# Substitutions in an antibody Fv against a VRR-NUC domain protein

The starting design was an antibody Fv modelled against a VRR-NUC domain protein. All structures and outcomes here are computed: each verdict came from a predicted complex, and none from an experiment.

Target sequence: MAAQISALISEARLQQDIFTKHWNCYPDERKLLFSVNNNSHNKVKGAMMKSIGVVSGVSDLIYLNPRTVKPQFIELKIESGTQQDHQKDWQQLIESIGFDYYIARSVEDFNEITGLNIK

Starting design: VH: EVQLVESGGGLVQPGGSLKLSCAASGFTFKLEQLHWVRQASGKGLEWVGRIRNKFNGLATAYAASMRGRLTISRDDSKNTAFLQMNSLKSDDTAMYYCVINLDPTLGQWGQGTLVTVSS VL: DIVMTQSPLSLSVTPGEPASISCRSSQSLVYYDEYNLLEWYLQKPGQSPQPLIYLASNRVSGVPDRFSGSGSGTDFTLKIIRVEAEDAGTYYCMQTLNAPRTFGQGTRLEIK

Here is the predicted structure of the unmutated complex.
Amino acid sequence: MAAQISALISEARLQQDIFTKHWNCYPDERKLLFSVNNNSHNKVKGAMMKSIGVVSGVSDLIYLNPRTVKPQFIELKIESGTQQDHQKDWQQLIESIGFDYYIARSVEDFNEITGLNIK
Amino acid sequence: EVQLVESGGGLVQPGGSLKLSCAASGFTFKLEQLHWVRQASGKGLEWVGRIRNKFNGLATAYAASMRGRLTISRDDSKNTAFLQMNSLKSDDTAMYYCVINLDPTLGQWGQGTLVTVSS
Amino acid sequence: DIVMTQSPLSLSVTPGEPASISCRSSQSLVYYDEYNLLEWYLQKPGQSPQPLIYLASNRVSGVPDRFSGSGSGTDFTLKIIRVEAEDAGTYYCMQTLNAPRTFGQGTRLEIK
Repeated sequence: MAAQISALISEARLQQDIFTKHWNCYPDERKLLFSVNNNSHNKVKGAMMKSIGVVSGVSDLIYLNPRTVKPQFIELKIESGTQQDHQKDWQQLIESIGFDYYIARSVEDFNEITGLNIK
Repeated sequence: EVQLVESGGGLVQPGGSLKLSCAASGFTFKLEQLHWVRQASGKGLEWVGRIRNKFNGLATAYAASMRGRLTISRDDSKNTAFLQMNSLKSDDTAMYYCVINLDPTLGQWGQGTLVTVSS
Repeated sequence: DIVMTQSPLSLSVTPGEPASISCRSSQSLVYYDEYNLLEWYLQKPGQSPQPLIYLASNRVSGVPDRFSGSGSGTDFTLKIIRVEAEDAGTYYCMQTLNAPRTFGQGTRLEIK
């Protein structure tokens, strides 16, 4: 039963679930969790996409953690999902500068990463 | 305050095994990547391996000289990482450090634990 | 594995004089067409190593500005414009482009 339900959850549904629960559970933090419009599935349109600030591989969510005063970059994947090469590249870059990157596969993962308790 | 304390070093015969521990405190251990680095007496530093956090798949990587002979693991409930070493050779004699990334480098080192492989 | 080669392996410098340490990699350390994934560390006598420079040229917070890193691709340099007694120790470069991460063999700096 639980494994069956987990296998049916898509990344988009997971993202919606996390965002909605956070919105409802933490009204004072609503502007601190947000998504990035990521063109990870598009072939790069070269200079045009770059000229408006689109960066390939940026994580799905950013959480500005008010307790640590640090951003957390959170990529969402379903059980079978893997990182794309441009996501791995971006992860390596931001970690080399000292920023944190995590892959969350559930609401439980999100709560452990952020220290929140969304339900 | 951030602390890393290695233990489990000692004298062991060639072909033997040894398990080192790294006890961590003063930070959120479960969110950090942990490395092992060694230094033979009067010699340079050698990176041994690392383990990522569970939100990056607990992914491990090892130096070629140690591949197949060691396993890095972690127990986040005890804030502890481990280095299991097997089939030890005399040239494995070294000080072994556990190290975490700390913005953006290998910024926090323990004091080390000495491993001596000798007949 | 990427091989890191330092030179000189040892140098002795009068206080107040400059020091220069070279590091060469067996392949380019350029990542994402822009970033050189090379770090410098100092190990003072009897201490654990401490980071000095990341991304070839950026000083770690708290590192004095007399330390500077430069270079790109396969050739990198650490310079100390006026050596002080506390700078004595062994300097290591390390590449972070590929696992396994690899150190240079070290450069021992002595103060005359």

Numbering runs sequentially along each chain. Heavy-chain CDR-H1 and CDR-H2 gathered around the target's strand residue Y102, with CDR-H2 also reaching the helix bearing D109, E112 and I113. The light chain lay along the target helix running through D89, Q92, L93 and I97. CDR-H3 touched target I97 and formed a salt bridge from heavy-chain D103 to target K70.

## 1. Heavy-chain P104A

P104, in CDR-H3, rested against target I97. The complex between the target and the P104A mutant was predicted to be tighter than the starting one, making this mutant the running best.

Alanine kept the I97 contact, and heavy-chain L31 gained one with target I113. Removing the proline ring may have let the loop settle while leaving a small nonpolar group at the interface.

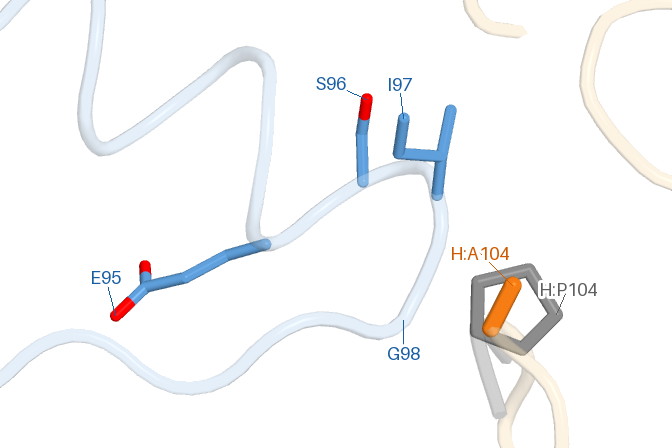
Heavy-chain P104A near target S96, I97 and G98, with the old side chain gray, the new one orange and target residues blue. Dashes in these pictures mark polar contacts in a single prediction; some don't hold up in repeat predictions, and the text doesn't count them.

## 2. Heavy-chain F55I

F55, in CDR-H2, packed against target Y102, D109, E112 and I113, and its backbone hydrogen-bonded to that of target I103. Following F55I, the binder was expected to bind far less tightly than the running best.

No reliable binding arrangement emerged. Isoleucine is hydrophobic, but its short, beta-branched shape probably could not replace a broad ring between strand and helix.

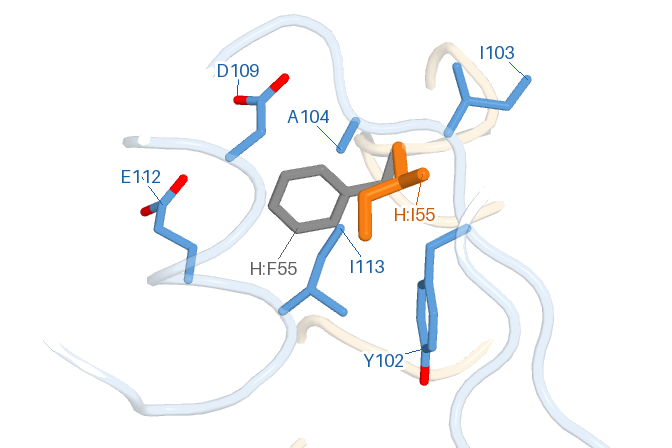
Heavy-chain F55I laid onto the earlier design's pose, with target Y102, I103, D109, E112 and I113.

## 3. Light-chain Y31S

Y31, in CDR-L1, hydrogen-bonded to the side chain and backbone of target D89 and lay against D89, Q92 and L93. What Y31S did to predicted binding was weaken it sharply.

The mutant could not be placed on the target with confidence. Serine retains a hydroxyl but lacks tyrosine's reach and flat surface, so the light chain likely lost an anchor.

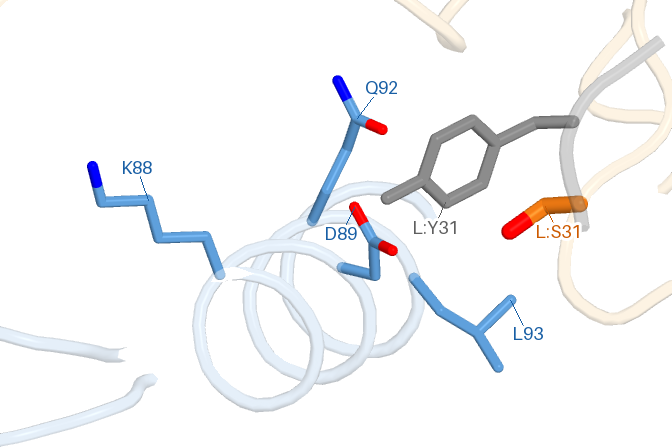
Light-chain Y31S with target K88, D89, Q92 and L93.

## 4. Heavy-chain D103G

D103, in CDR-H3, had lost its original salt bridge and made no consistent target contact in the running best. The D103G complex was computed to be much tighter, and the substitution was carried forward alongside P104A.

Glycine only grazed target G98, while new packing appeared between heavy-chain K30 and target E112, and between light-chain Y32 and target D89. Shedding an unpaired charge or freeing the loop's backbone may have let the whole Fv seat better.

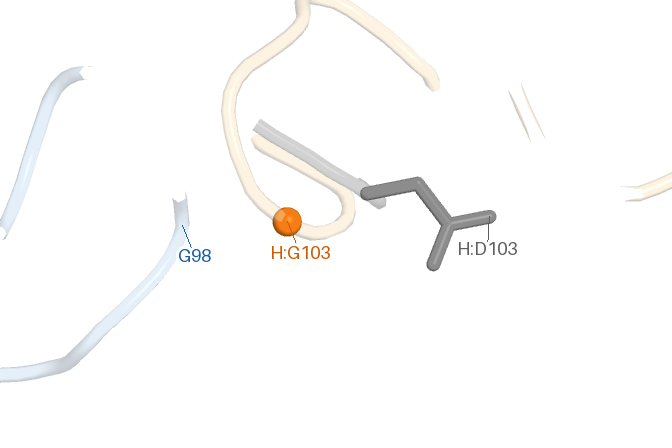
Heavy-chain D103G beside target G98.

## 5. Light-chain Y32S

Y32, in CDR-L1, leaned on target D89 and L93. Following Y32S, the binder was predicted to hold the target about as tightly as the running best, which stayed unchanged.

Serine made no lasting contact. Unlike its neighbour at light-chain position 31, this tyrosine apparently touched the helix without contributing much.

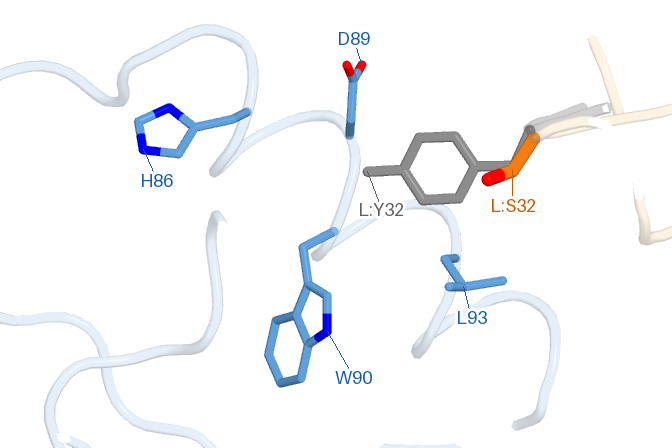
Light-chain Y32S with target H86, D89, W90 and L93.

## 6. Heavy-chain N53D

N53, in CDR-H2, sat against target Y102. The effect of N53D on modelled binding was to strengthen it, so it joined the running best.

Aspartate kept that contact, and heavy-chain L31 gained a backbone hydrogen bond to Y102. No salt bridge appeared for the new charge, so the benefit may have come indirectly, through the positioning of neighbouring loops.

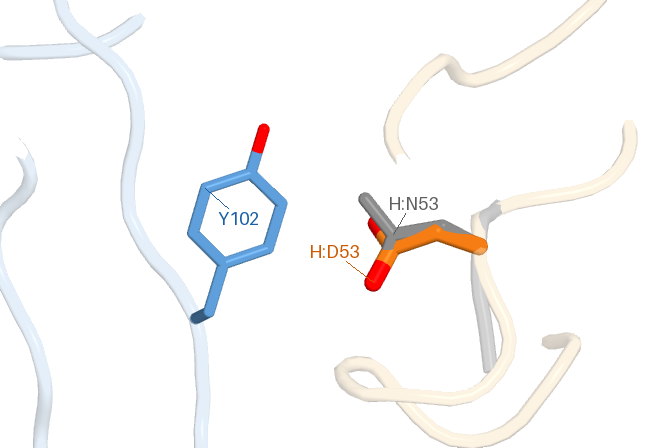
Heavy-chain N53D beside target Y102.

## 7. Heavy-chain L31S

L31, in CDR-H1, now combined its backbone hydrogen bond to target Y102 with packing against Y102 and I113. The L31S complex was predicted to be far weaker than that of the running best.

Serine preserved both interactions with Y102 but did not reach I113, and heavy-chain K30 stopped packing against target E112. The backbone bond was apparently insufficient without a side chain spanning the two hydrophobic residues.

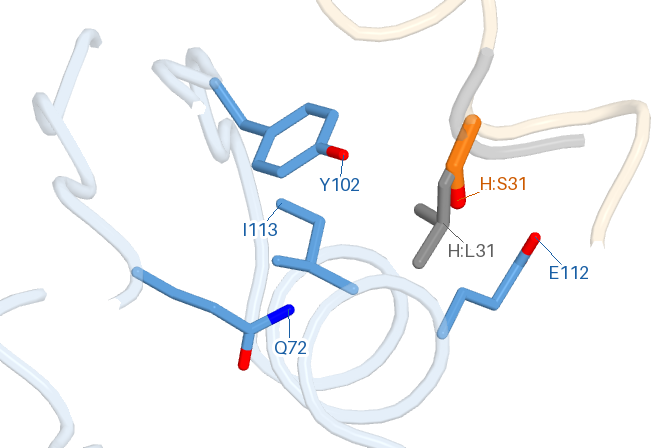
Heavy-chain L31S with target Q72, Y102, E112 and I113.

## 8. Light-chain Y32L

In the current running best, Y32 touched only target L93. Following Y32L, the binder was expected to bind about as tightly as before, and tyrosine stayed.

Leucine contacted both D89 and L93 on the target. With serine also tolerated, packing at this position seemed to matter little.

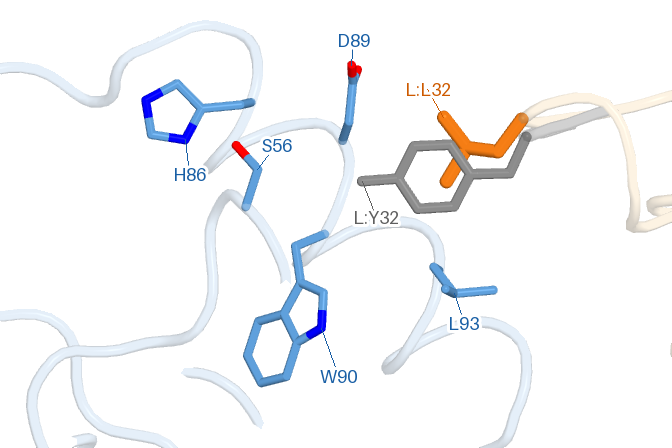
Light-chain Y32L with target H86, D89, W90 and L93.

## 9. Heavy-chain F55K

F55 still lay among target Y102, D109, E112 and I113, with its backbone paired to I103. What F55K did to computed binding was weaken it greatly.

The prediction gave no dependable placement. Although lysine could in principle pair with the nearby acids, a flexible, charged chain was probably a poor substitute for a ring against Y102 and I113.

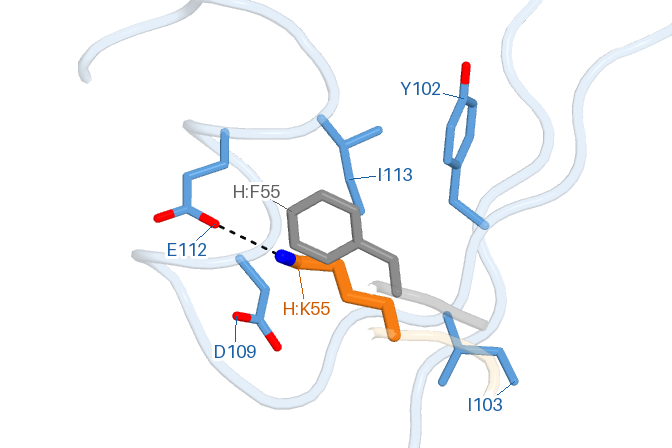
Heavy-chain F55K with target Y102, I103, D109, E112 and I113.

## 10. Heavy-chain L31F

L31 bridged target Y102 and I113 and hydrogen-bonded to Y102 through its backbone. The L31F complex was modelled as less tight than that of the running best.

Phenylalanine touched target Y102, E112 and I113, but the backbone hydrogen bond disappeared. The larger ring may have nudged CDR-H1 out of position, costing more than the added contact supplied.

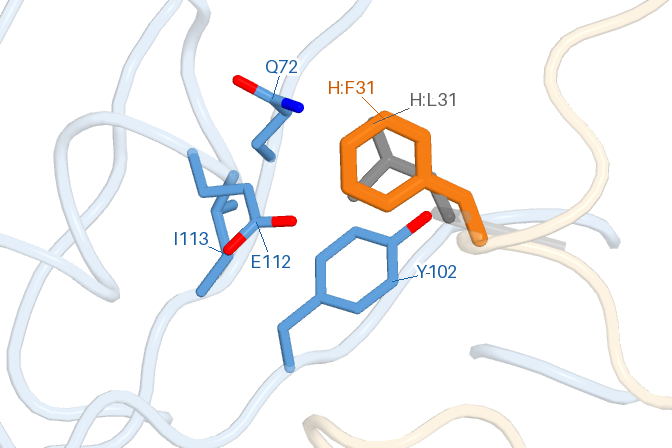
Heavy-chain L31F with target Q72, Y102, E112 and I113.

## 11. Heavy-chain R52Y

R52, in CDR-H2, formed a salt bridge with target E95. Following R52Y, predicted affinity was about level with the running best, and the substitution was not kept.

Tyrosine hydrogen-bonded to E95 and packed against it. A neutral donor with a broad surface could apparently stand in for the charge pair.

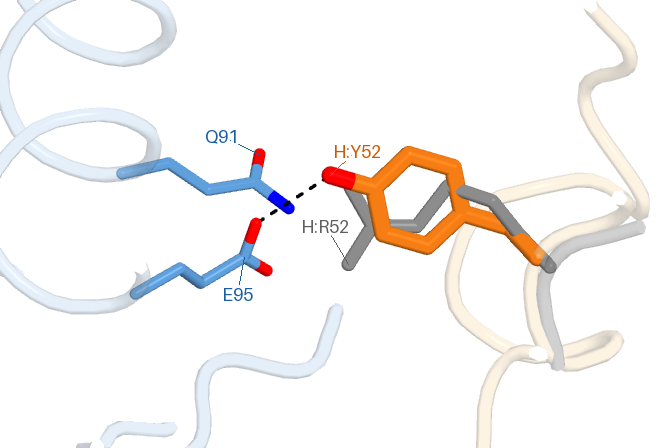
Heavy-chain R52Y with target Q91 and E95.

## 12. Heavy-chain A104V

A104, introduced earlier in CDR-H3, touched target I97. The effect of A104V on predicted binding was to weaken it, so alanine remained.

Valine held no stable target contact, and heavy-chain E32 ended up near target D100, another negative charge. Since alanine also outperformed proline, this spot likely had room for only a small side chain.

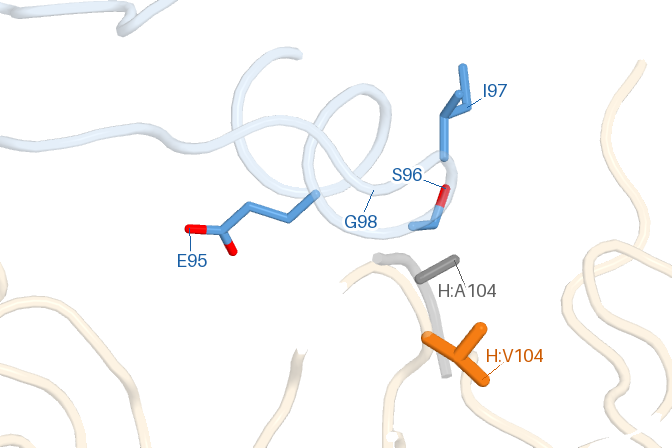
Heavy-chain A104V with target S96, I97 and G98.

## 13. Heavy-chain L31Q

L31 supplied nonpolar packing against target Y102 and I113, plus the backbone bond to Y102. The L31Q complex was computed to be weaker than that of the running best.

Glutamine kept all of those interactions and added hydrogen bonds to the backbones of target E112 and I113. These may not have repaid the cost of stripping water from its amide. Together with serine and phenylalanine, this suggested a preference for both leucine's size and its hydrophobicity.

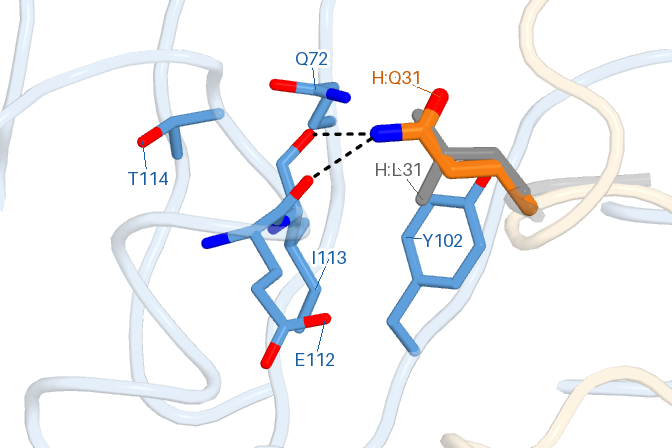
Heavy-chain L31Q with target Y102, E112, I113 and T114.

## 14. Heavy-chain F55L

F55 covered target Y102, D109, E112 and I113 while hydrogen-bonding to the I103 backbone. Following F55L, the binder was expected to bind less tightly than the running best.

Leucine retained the backbone bond and the packing, except against E112. Heavy-chain K30 and K54 both lost their salt bridges to E112, and K30 its packing too. Leucine probably mimicked the ring better than isoleucine or lysine did, yet filled too little space to hold this corner together.

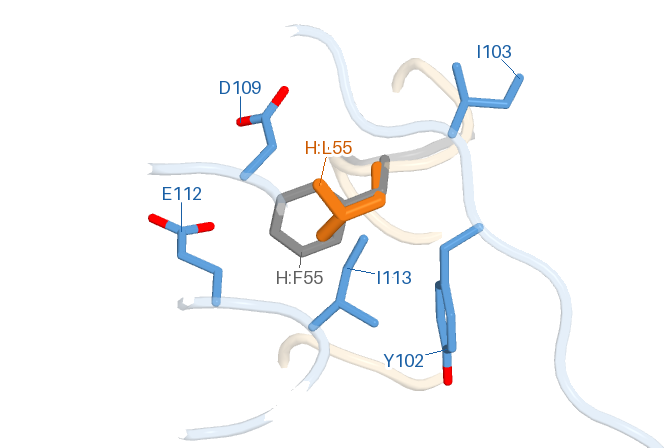
Heavy-chain F55L with target Y102, I103, D109, E112 and I113.

## 15. Heavy-chain K30I

K30, in CDR-H1, lay against target E112 and formed a salt bridge with it. What K30I did to modelled binding was leave it essentially as it was, and lysine was retained.

Isoleucine kept the packing without the charge pair. That salt bridge seemed dispensable, perhaps because heavy-chain K54 offered E112 another partner.

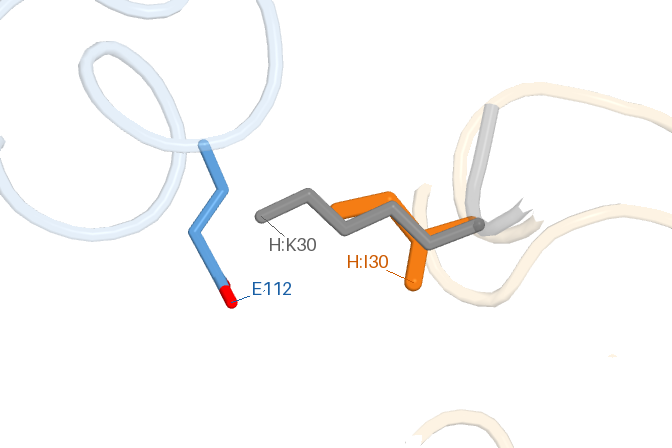
Heavy-chain K30I beside target E112.

## 16. Light-chain L97F

L97, in CDR-L3, hydrogen-bonded to target Q92 through its backbone. The L97F complex was predicted to be about as tight as that of the running best, which stood.

Phenylalanine made the same bond and added no contact, as would fit an interaction that depended little on the side chain.

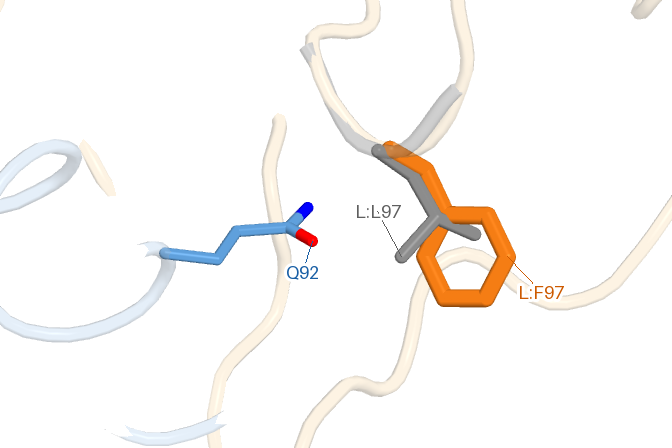
Light-chain L97F beside target Q92.

## The best design and what this target wants

The best design carried heavy-chain N53D, D103G and P104A with the original light chain. It was predicted to bind much more tightly than the start, with a confidently modelled interface.

Final design: VH: EVQLVESGGGLVQPGGSLKLSCAASGFTFKLEQLHWVRQASGKGLEWVGRIRDKFNGLATAYAASMRGRLTISRDDSKNTAFLQMNSLKSDDTAMYYCVINLGATLGQWGQGTLVTVSS VL: DIVMTQSPLSLSVTPGEPASISCRSSQSLVYYDEYNLLEWYLQKPGQSPQPLIYLASNRVSGVPDRFSGSGSGTDFTLKIIRVEAEDAGTYYCMQTLNAPRTFGQGTRLEIK

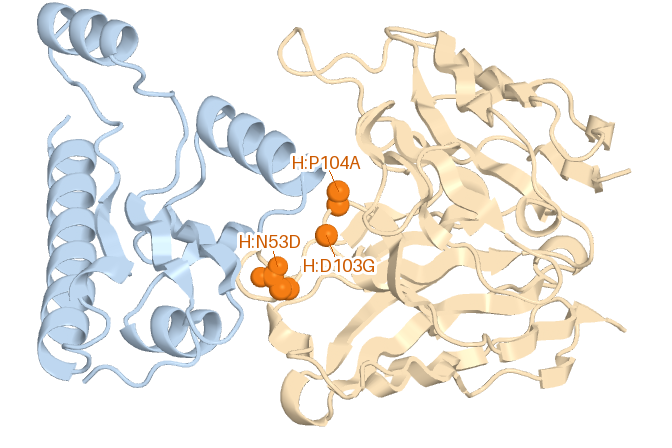
The whole final complex, with the target pale blue, the binder pale orange and side chains that differ from the start as orange spheres.

The predictions favored hydrophobic coverage of target Y102 and I113 by heavy-chain F55 and L31, supported by backbone hydrogen bonds to target I103 and Y102. On the target's D89 to L93 stretch, they favored light-chain Y31, with its ring and hydrogen bonds. They also preferred aspartate at heavy-chain 53 and small CDR-H3 residues, glycine at 103 and alanine at 104, near target I97 and G98.

Heavy-chain 30 and 52 and light-chain 32 and 97 tolerated the alternatives tried, without gaining from them. The predictions argued against replacing the ring at heavy-chain 55 or light-chain 31, making heavy-chain 31 polar or bulkier, leaving an unpaired acid at heavy-chain 103, and enlarging heavy-chain 104.